How does an antibody grip a surface crowded with charge? Our site, on a GRAM domain-containing protein from Sporomusaceae, mixes many glutamates with several arginines and a few hydrophobic side chains. Burying a charged group strips away its water, and a binder has to repay that cost.

The target sequence: MYQFPLEESERILRKSLASMTTEGDSFNGAIYLTNERIVFVGYLLEITNKYLEEVPLEHIEAIAPATSLWLIPNAIVLKTIRGRSLKFVVGGRDAWLNEIKLQQRNIGVR

The starting antibody Fv: VH: QVQLQQSAAELARPGASVKMSCKASGYISISIYIHWVKQRPGQGLEWIGYILPLLDKIEYNQNFKDKTTLTADKSSSTAYMQLNSLTSEDSAVYYCARIDWDGRTRYWGQGTLVTVSA VL: DIVLTQSPASLAVSLGQRATISCRASESVTYKRVNLFNWFQQTPGQPPKLLIYGASRLKSGVPARFSGSGSGTDFSLNIHPMEEDDTAMYFCQQDVQNRLTFGGGTKLEIK

Predicted starting complex, target first:
Amino acid sequence: MYQFPLEESERILRKSLASMTTEGDSFNGAIYLTNERIVFVGYLLEITNKYLEEVPLEHIEAIAPATSLWLIPNAIVLKTIRGRSLKFVVGGRDAWLNEIKLQQRNIGVR
Amino acid sequence: QVQLQQSAAELARPGASVKMSCKASGYISISIYIHWVKQRPGQGLEWIGYILPLLDKIEYNQNFKDKTTLTADKSSSTAYMQLNSLTSEDSAVYYCARIDWDGRTRYWGQGTLVTVSA
Amino acid sequence: DIVLTQSPASLAVSLGQRATISCRASESVTYKRVNLFNWFQQTPGQPPKLLIYGASRLKSGVPARFSGSGSGTDFSLNIHPMEEDDTAMYFCQQDVQNRLTFGGGTKLEIK
């Protein structure tokens, strides 16, 4: 399992192996939901560098279910306020989607 | 701790090209935008463009599209900017800047001075 | 692109008093309650230094006498009490869709 630095009051709420697609490129790794953000940590095939993608929960403009190859309902698409689109293939897709939406509401109440 | 280290000052003749570097230390992220900004002596700040190094995604300010070329080396976390067809109006300090999604880690390099003289 | 109009261009403030710098955007830089708007300080010969991000959030290590406020198109930077070290140029900046624009700057000095 890959690691990334947590903020002082931040805690991991959910994690899974996943793949991420953005800008036509795909990465294997792990997706994390924290009380503050979505984090994806990916593998680097070239040199031992780790890639970290992060989206603060408040920067999520839209999130919706999606399909992977052959219309398999195992993906989530996330669009950010900065115009990026991220697609995650992850087990338990509906549970991920529901928990992310729950945490968005929690951030909004604060 | 993220730091941006820029390459040394350049002295060049009109019509030449220069290529400067911006090396990021800390961690590599596919969402890290490396922006380039021009500042002429006593003047304000002009945005040149950005590159997302891992994805080779590049966007230019229209005013700089024909003047500059942005590239990156994914393995060394280094972004590059080349200035072409130099004139005296290109004499300035050029900064790279990193902008993260949470806004807490925006950092500037120390600047690269470019001086164009006959 | 979004034009930032910063005022005043120059400001002299007595030690211990309040300095207020304003910045107006030609269109909203607030998106779903996120302010894509920052304040920078620049001393001569140095790169810009981030003071305030998200319009009102203080960058770690910046003294509490700095504060930011505003949303949408109207933003302010306040410095109270004014100290000698605060003599510098100040710039507002927006990054909507990662296309940066900057205010024209405010020269702040001790009266």

Every complex here is modeled, and every binding outcome is a prediction rather than a measurement. Binder residues carry VH or VL, and all others belong to the target. Numbering runs sequentially along each chain.

## Mutant 1

We begin with four VH substitutions: serine 31 to aspartate, tyrosine 33 to phenylalanine, arginine 104 to histidine and arginine 106 to leucine. VH Arg104 forms a salt bridge with Glu7, VH Ser31 grazes Glu53, Glu54 and Arg84, and the others lack steady contacts.

Modeling suggests that the binder loses affinity, so the starting design remains the current lead. No reliable pose emerges to explain why, though a more negative binder plausibly suits this acidic surface poorly.

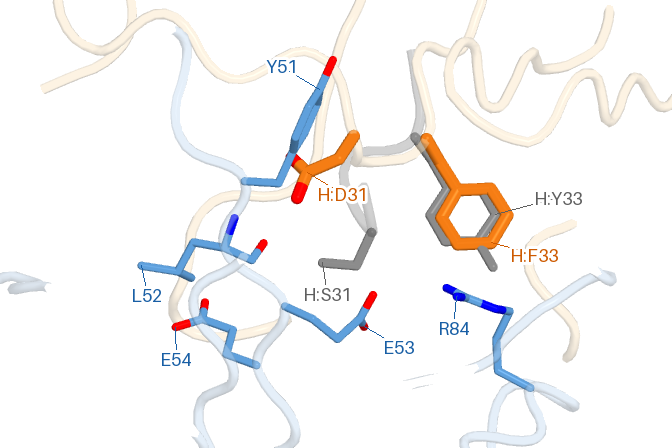
VH serine 31 to aspartate and tyrosine 33 to phenylalanine, overlaid on the earlier pose near Glu53, Glu54 and Arg84, with old side chains gray, new ones orange and target residues blue. Each close-up shows one of several predicted models, with close polar atoms joined by dashes; some don't hold up in repeat predictions, and the text doesn't count them.

## Mutant 2

Next comes VH aspartate 102 to tyrosine. The aspartate sits near Glu54, a like charge.

With this substitution, predicted binding comes out stronger than for the current lead, and we keep it. The tyrosine rests against Pro56, so it probably both relieves repulsion and adds nonpolar contact.

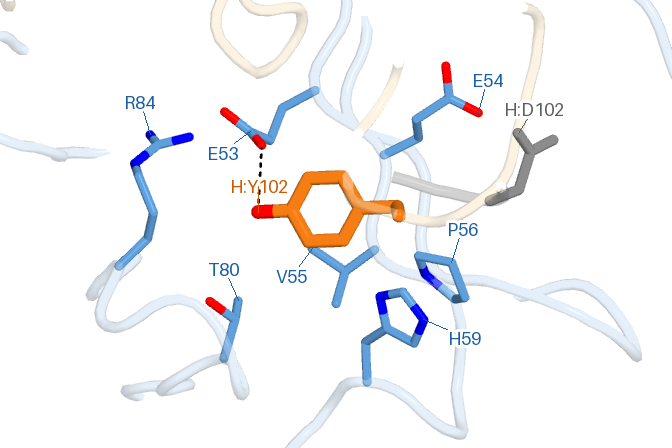
VH aspartate 102 to tyrosine, with Glu54 and Pro56.

## Mutant 3

Now take VH isoleucine 30 to arginine. The isoleucine lies against Phe27 and Tyr51, and its backbone hydrogen-bonds to that of Leu52.

This likely makes the binder neither tighter nor looser, and the lead stands. Arginine forms salt bridges with Glu23 and Asp25, perhaps only offsetting the lost hydrophobic contacts and a lost bridge between VH Arg104 and Glu7.

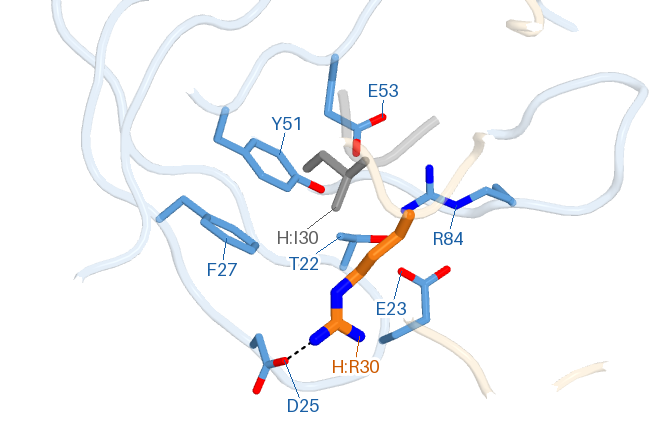
VH isoleucine 30 to arginine, with Glu23, Asp25, Phe27 and Tyr51.

## Mutant 4

Here VH isoleucine 30 to arginine comes with VL tyrosine 31 to leucine. The isoleucine touches Phe27 and Tyr51, and the tyrosine touches Ile81.

The predicted effect on the binder's hold: tighter. Both substitutions go forward. VH Arg30 again pairs with Glu23 and Asp25, while VL Leu31 contacts Arg82 as well as Ile81. Comparison with the previous mutant suggests that the leucine tips the balance, at least alongside this arginine.

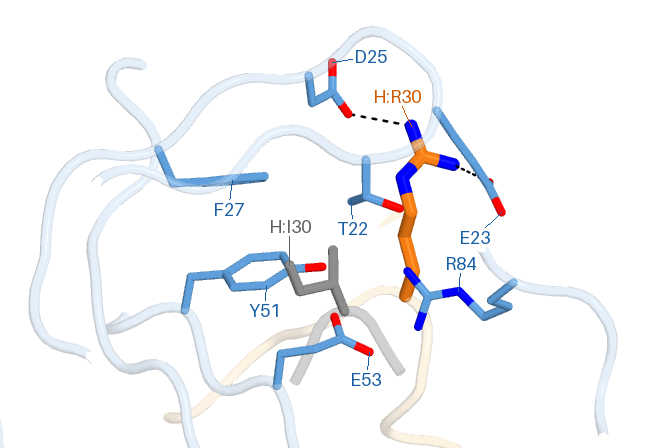
VH isoleucine 30 to arginine, with Glu23, Asp25 and Tyr51.

## Mutant 5

Consider VH serine 29 to glutamate, in CDR-H1. The serine touches Tyr51 and hydrogen-bonds to Glu53 and the Leu52 backbone.

Modeling suggests a loss of affinity, so serine stays. Glutamate finds no steady partner, and nearby backbone bonds to Lys50 and Tyr51 disappear. This spot seems to need a compact hydroxyl group.

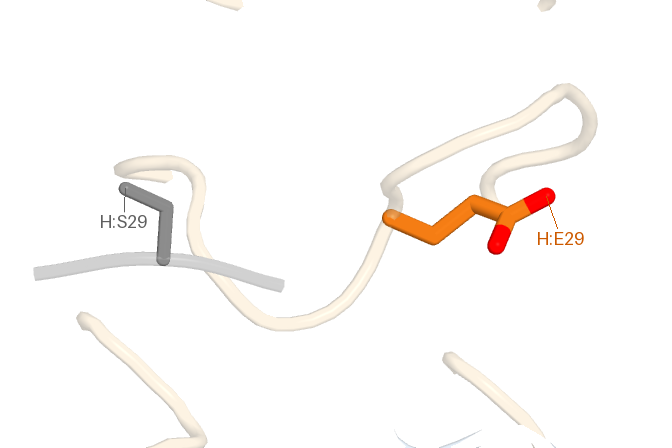
VH serine 29 to glutamate, with the old binder overlaid on the new pose and no target residue near enough to draw.

## Mutant 6

This mutant combines VH isoleucine 28 to glutamine, arginine 30 to glutamate and tryptophan 101 to asparagine with VL asparagine 98 to glutamate. VH Ile28 makes backbone bonds with Lys50 and Leu52, and VH Arg30 bridges to Glu23 and Asp25. The other two merely brush His59 and Arg82, respectively.

With these substitutions, computed binding comes out weaker, and none is kept. VH Glu30 now touches Asn49, and those bridges and backbone bonds are gone. Reversing a charge beside two acids is a plausible cause, though it is not isolated.

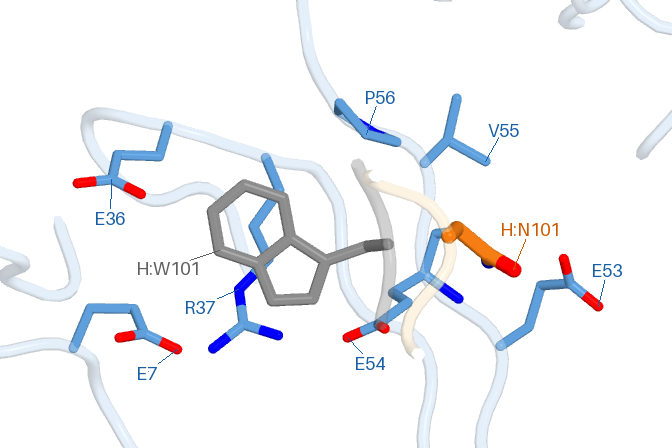
VH tryptophan 101 to asparagine, with Glu54 and Pro56.

## Mutant 7

We pair VH serine 31 to glycine with VL aspartate 95 to glutamate. The serine hydrogen-bonds to Glu53, while the aspartate holds Arg82 through a salt bridge and a backbone hydrogen bond.

The pair likely makes a looser binder, and we set it aside. Glycine loses the bond to Glu53, and the longer glutamate keeps only the salt bridge. Either loss could matter, as could glycine's flexibility.

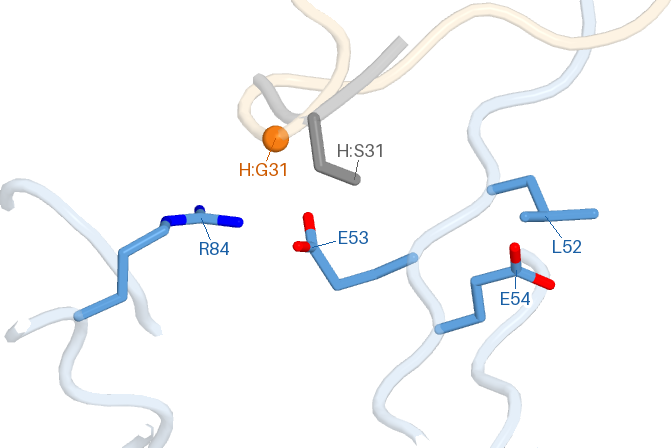
VH serine 31 to glycine, with Glu53 and Arg84.

## Mutant 8

In VL, we change framework tyrosine 53 to valine and CDR-L2 serine 60 to aspartate. The tyrosine skims Glu36, and the serine rests on Glu8.

The expected effect on the hold: neither tighter nor looser, so the lead is unchanged. Valine makes no steady contact. Aspartate hydrogen-bonds to Glu8 and Ser9 but approaches the negative Glu7 and Glu36, and these effects may cancel.

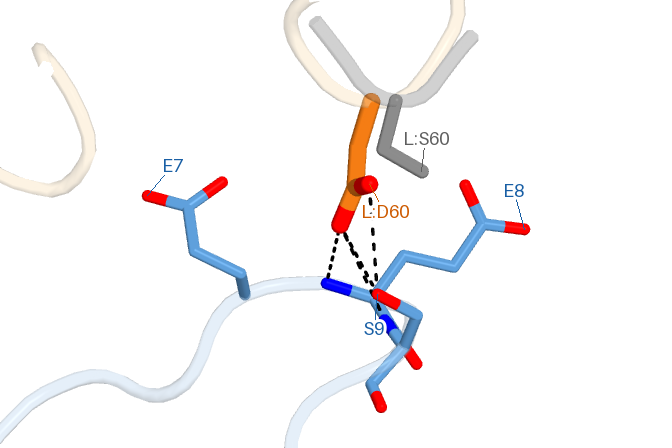
VL serine 60 to aspartate, with Glu7, Glu8 and Ser9.

## Mutant 9

Now VH serine 31 to aspartate and arginine 98 to asparagine join VL leucine 31 to tyrosine and serine 60 to threonine. In order, the old residues bond to Glu53, bridge to Glu54, touch Ile81 and Arg82, and touch Glu8.

Modeling suggests a large loss of affinity, and we keep none. VH Asp31 pairs with Arg84 but sits near the like-charged Glu53. The Glu54 bridge vanishes, and VL Tyr31 touches only Ile81. Several penalties probably add up.

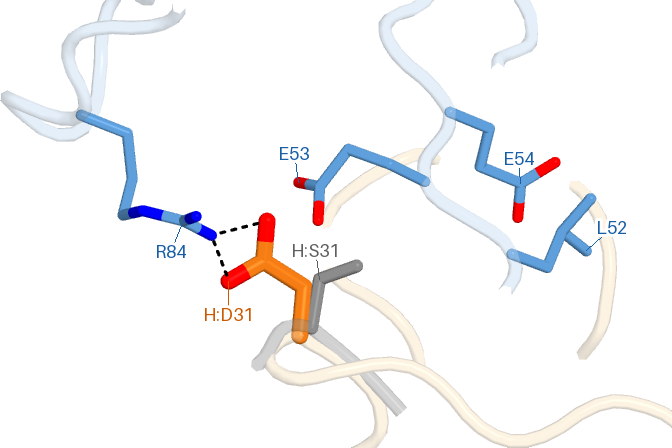
VH serine 31 to aspartate, with Glu53 and Arg84.

## Mutant 10

VL serine 60 to glycine removes the side chain of a residue resting on Glu8.

With glycine, predicted binding comes out about equal to the current lead, which we retain. The Glu8 contact fades, suggesting that it contributes little.

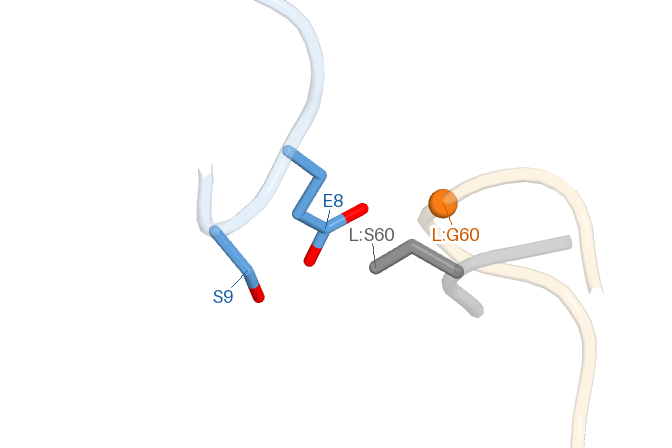
VL serine 60 to glycine, with Glu8 and Ser9.

## Mutant 11

Take VH isoleucine 28 to threonine, isoleucine 99 to glutamate and tryptophan 101 to proline, plus VL leucine 36 to phenylalanine. VH Ile28 touches Ile47 and Asn49 alongside its backbone bonds, and VH Ile99 has no steady partner. The tryptophan grazes His59, and the leucine grazes His59 and Arg82.

Together these likely make a tighter binder, which becomes the current lead. VH Thr28 keeps the backbone bonds and meets Tyr51, while VH Glu99 forms a salt bridge with Arg82. VH Pro101 lies against Glu54 and makes a backbone hydrogen bond to His59. VL Phe36 spreads across His59, Ile81 and Arg82. Fuller engagement of that patch may explain the gain, but no single substitution can claim it.

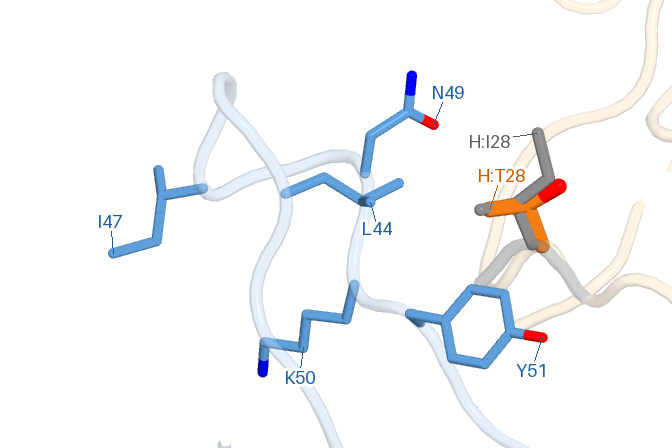
VH isoleucine 28 to threonine, with Ile47, Asn49, Lys50 and Tyr51.

## Mutant 12

Next are VH tyrosine 27 to leucine, arginine 30 to aspartate and glycine 103 to serine, with VL phenylalanine 36 to isoleucine. The tyrosine lies on Lys50 and Leu52, the arginine bridges to Asp25, the glycine skims Arg82, and the phenylalanine covers His59, Ile81 and Arg82.

The predicted effect on the hold: far looser, so the lead stands. The pose shifts, none of the new residues makes firm contact, and VH Thr28 loses its backbone bonds. Charge reversal and the removal of two aromatic rings could all contribute.

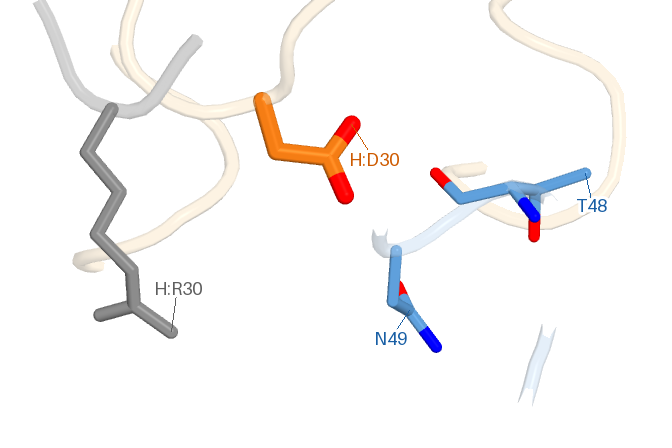
VH arginine 30 to aspartate, with Thr48 and Asn49 and the old binder overlaid on the new pose.

## Mutant 13

In CDR-H2, we try VH leucine 54 to tyrosine. The leucine leans on Tyr51.

Modeling suggests that the binder retains its affinity, and leucine stays. Tyrosine contacts the same ring, so its extra bulk apparently adds little.

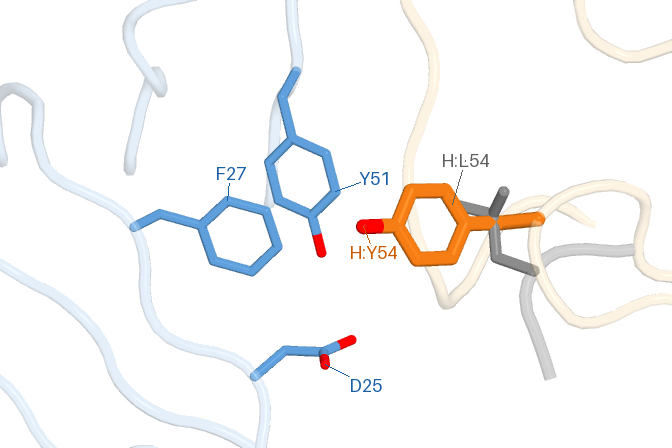
VH leucine 54 to tyrosine, with Asp25, Phe27 and Tyr51.

## Mutant 14

Consider VH serine 29 to asparagine. The serine hydrogen-bonds to Glu53 and the Leu52 backbone.

With asparagine, computed binding comes out far weaker, and we keep serine. Asparagine still bonds to Leu52 but loses Glu53, and VH Thr28 slips off Tyr51. As with glutamate, a larger side chain seems unable to reproduce the hydroxyl's geometry.

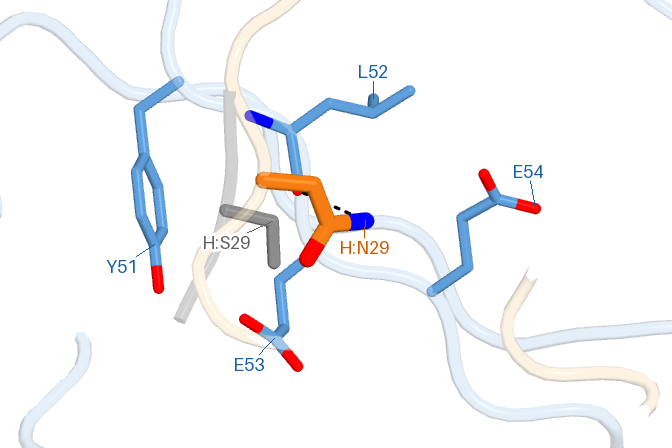
VH serine 29 to asparagine, with Tyr51, Leu52 and Glu53.

## Mutant 15

Here VH leucine 54 to tyrosine accompanies VL aspartate 95 to asparagine. The leucine touches Tyr51, and the aspartate makes a backbone hydrogen bond to Arg82.

These likely leave the binder neither tighter nor looser, and neither is kept. The tyrosine has no steady contact this time. Asparagine preserves the backbone bond, suggesting that the charge there is dispensable in this lead.

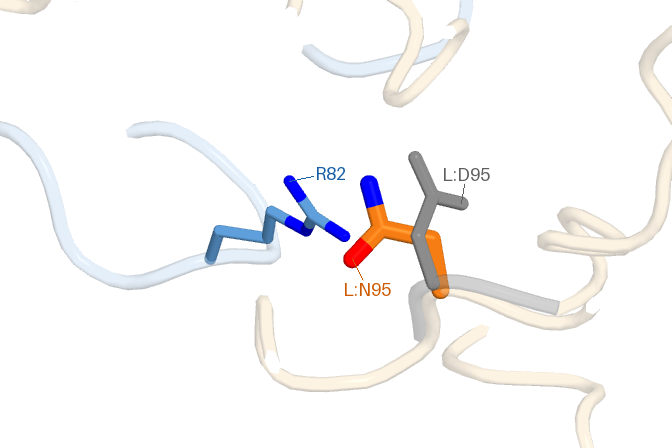
VL aspartate 95 to asparagine, with Arg82.

## What the target asks for

The best design overall is mutant 11, predicted to bind far better than the start, with moderate confidence in its modeled interface. It carries VH Thr28, Arg30, Glu99, Pro101 and Tyr102, with VL Leu31 and Phe36.

Its sequence: VH: QVQLQQSAAELARPGASVKMSCKASGYTSRSIYIHWVKQRPGQGLEWIGYILPLLDKIEYNQNFKDKTTLTADKSSSTAYMQLNSLTSEDSAVYYCAREDPYGRTRYWGQGTLVTVSA VL: DIVLTQSPASLAVSLGQRATISCRASESVTLKRVNFFNWFQQTPGQPPKLLIYGASRLKSGVPARFSGSGSGTDFSLNIHPMEEDDTAMYFCQQDVQNRLTFGGGTKLEIK

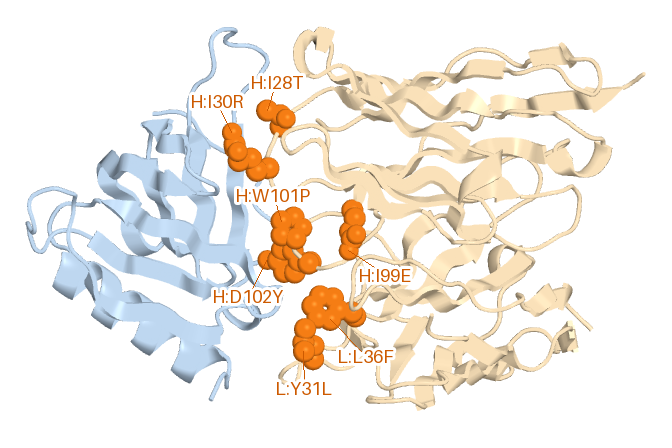
The final complex, with the target pale blue, the binder pale orange and side chains that differ from the start as orange spheres.

The predictions favor a CDR-H1 whose backbone pairs with Lys50 and Leu52, with small hydroxyls at VH 29 and probably VH 31 reaching Glu53. They favor an uncharged ring at VH 102 against Pro56, and leucine at VL 31 beside Ile81. On evidence from combined substitutions, they also favor arginine at VH 30 facing Asp25, an acid at VH 99 facing Arg82, and VH Pro101 and an aromatic VL 36 beside His59.

VH 54 and VL 60 appear tolerant. What the predictions discourage is enlarging VH Ser29, placing acids at VH 30, 31 or 102, and stripping away the arginines that face this target's carboxylates.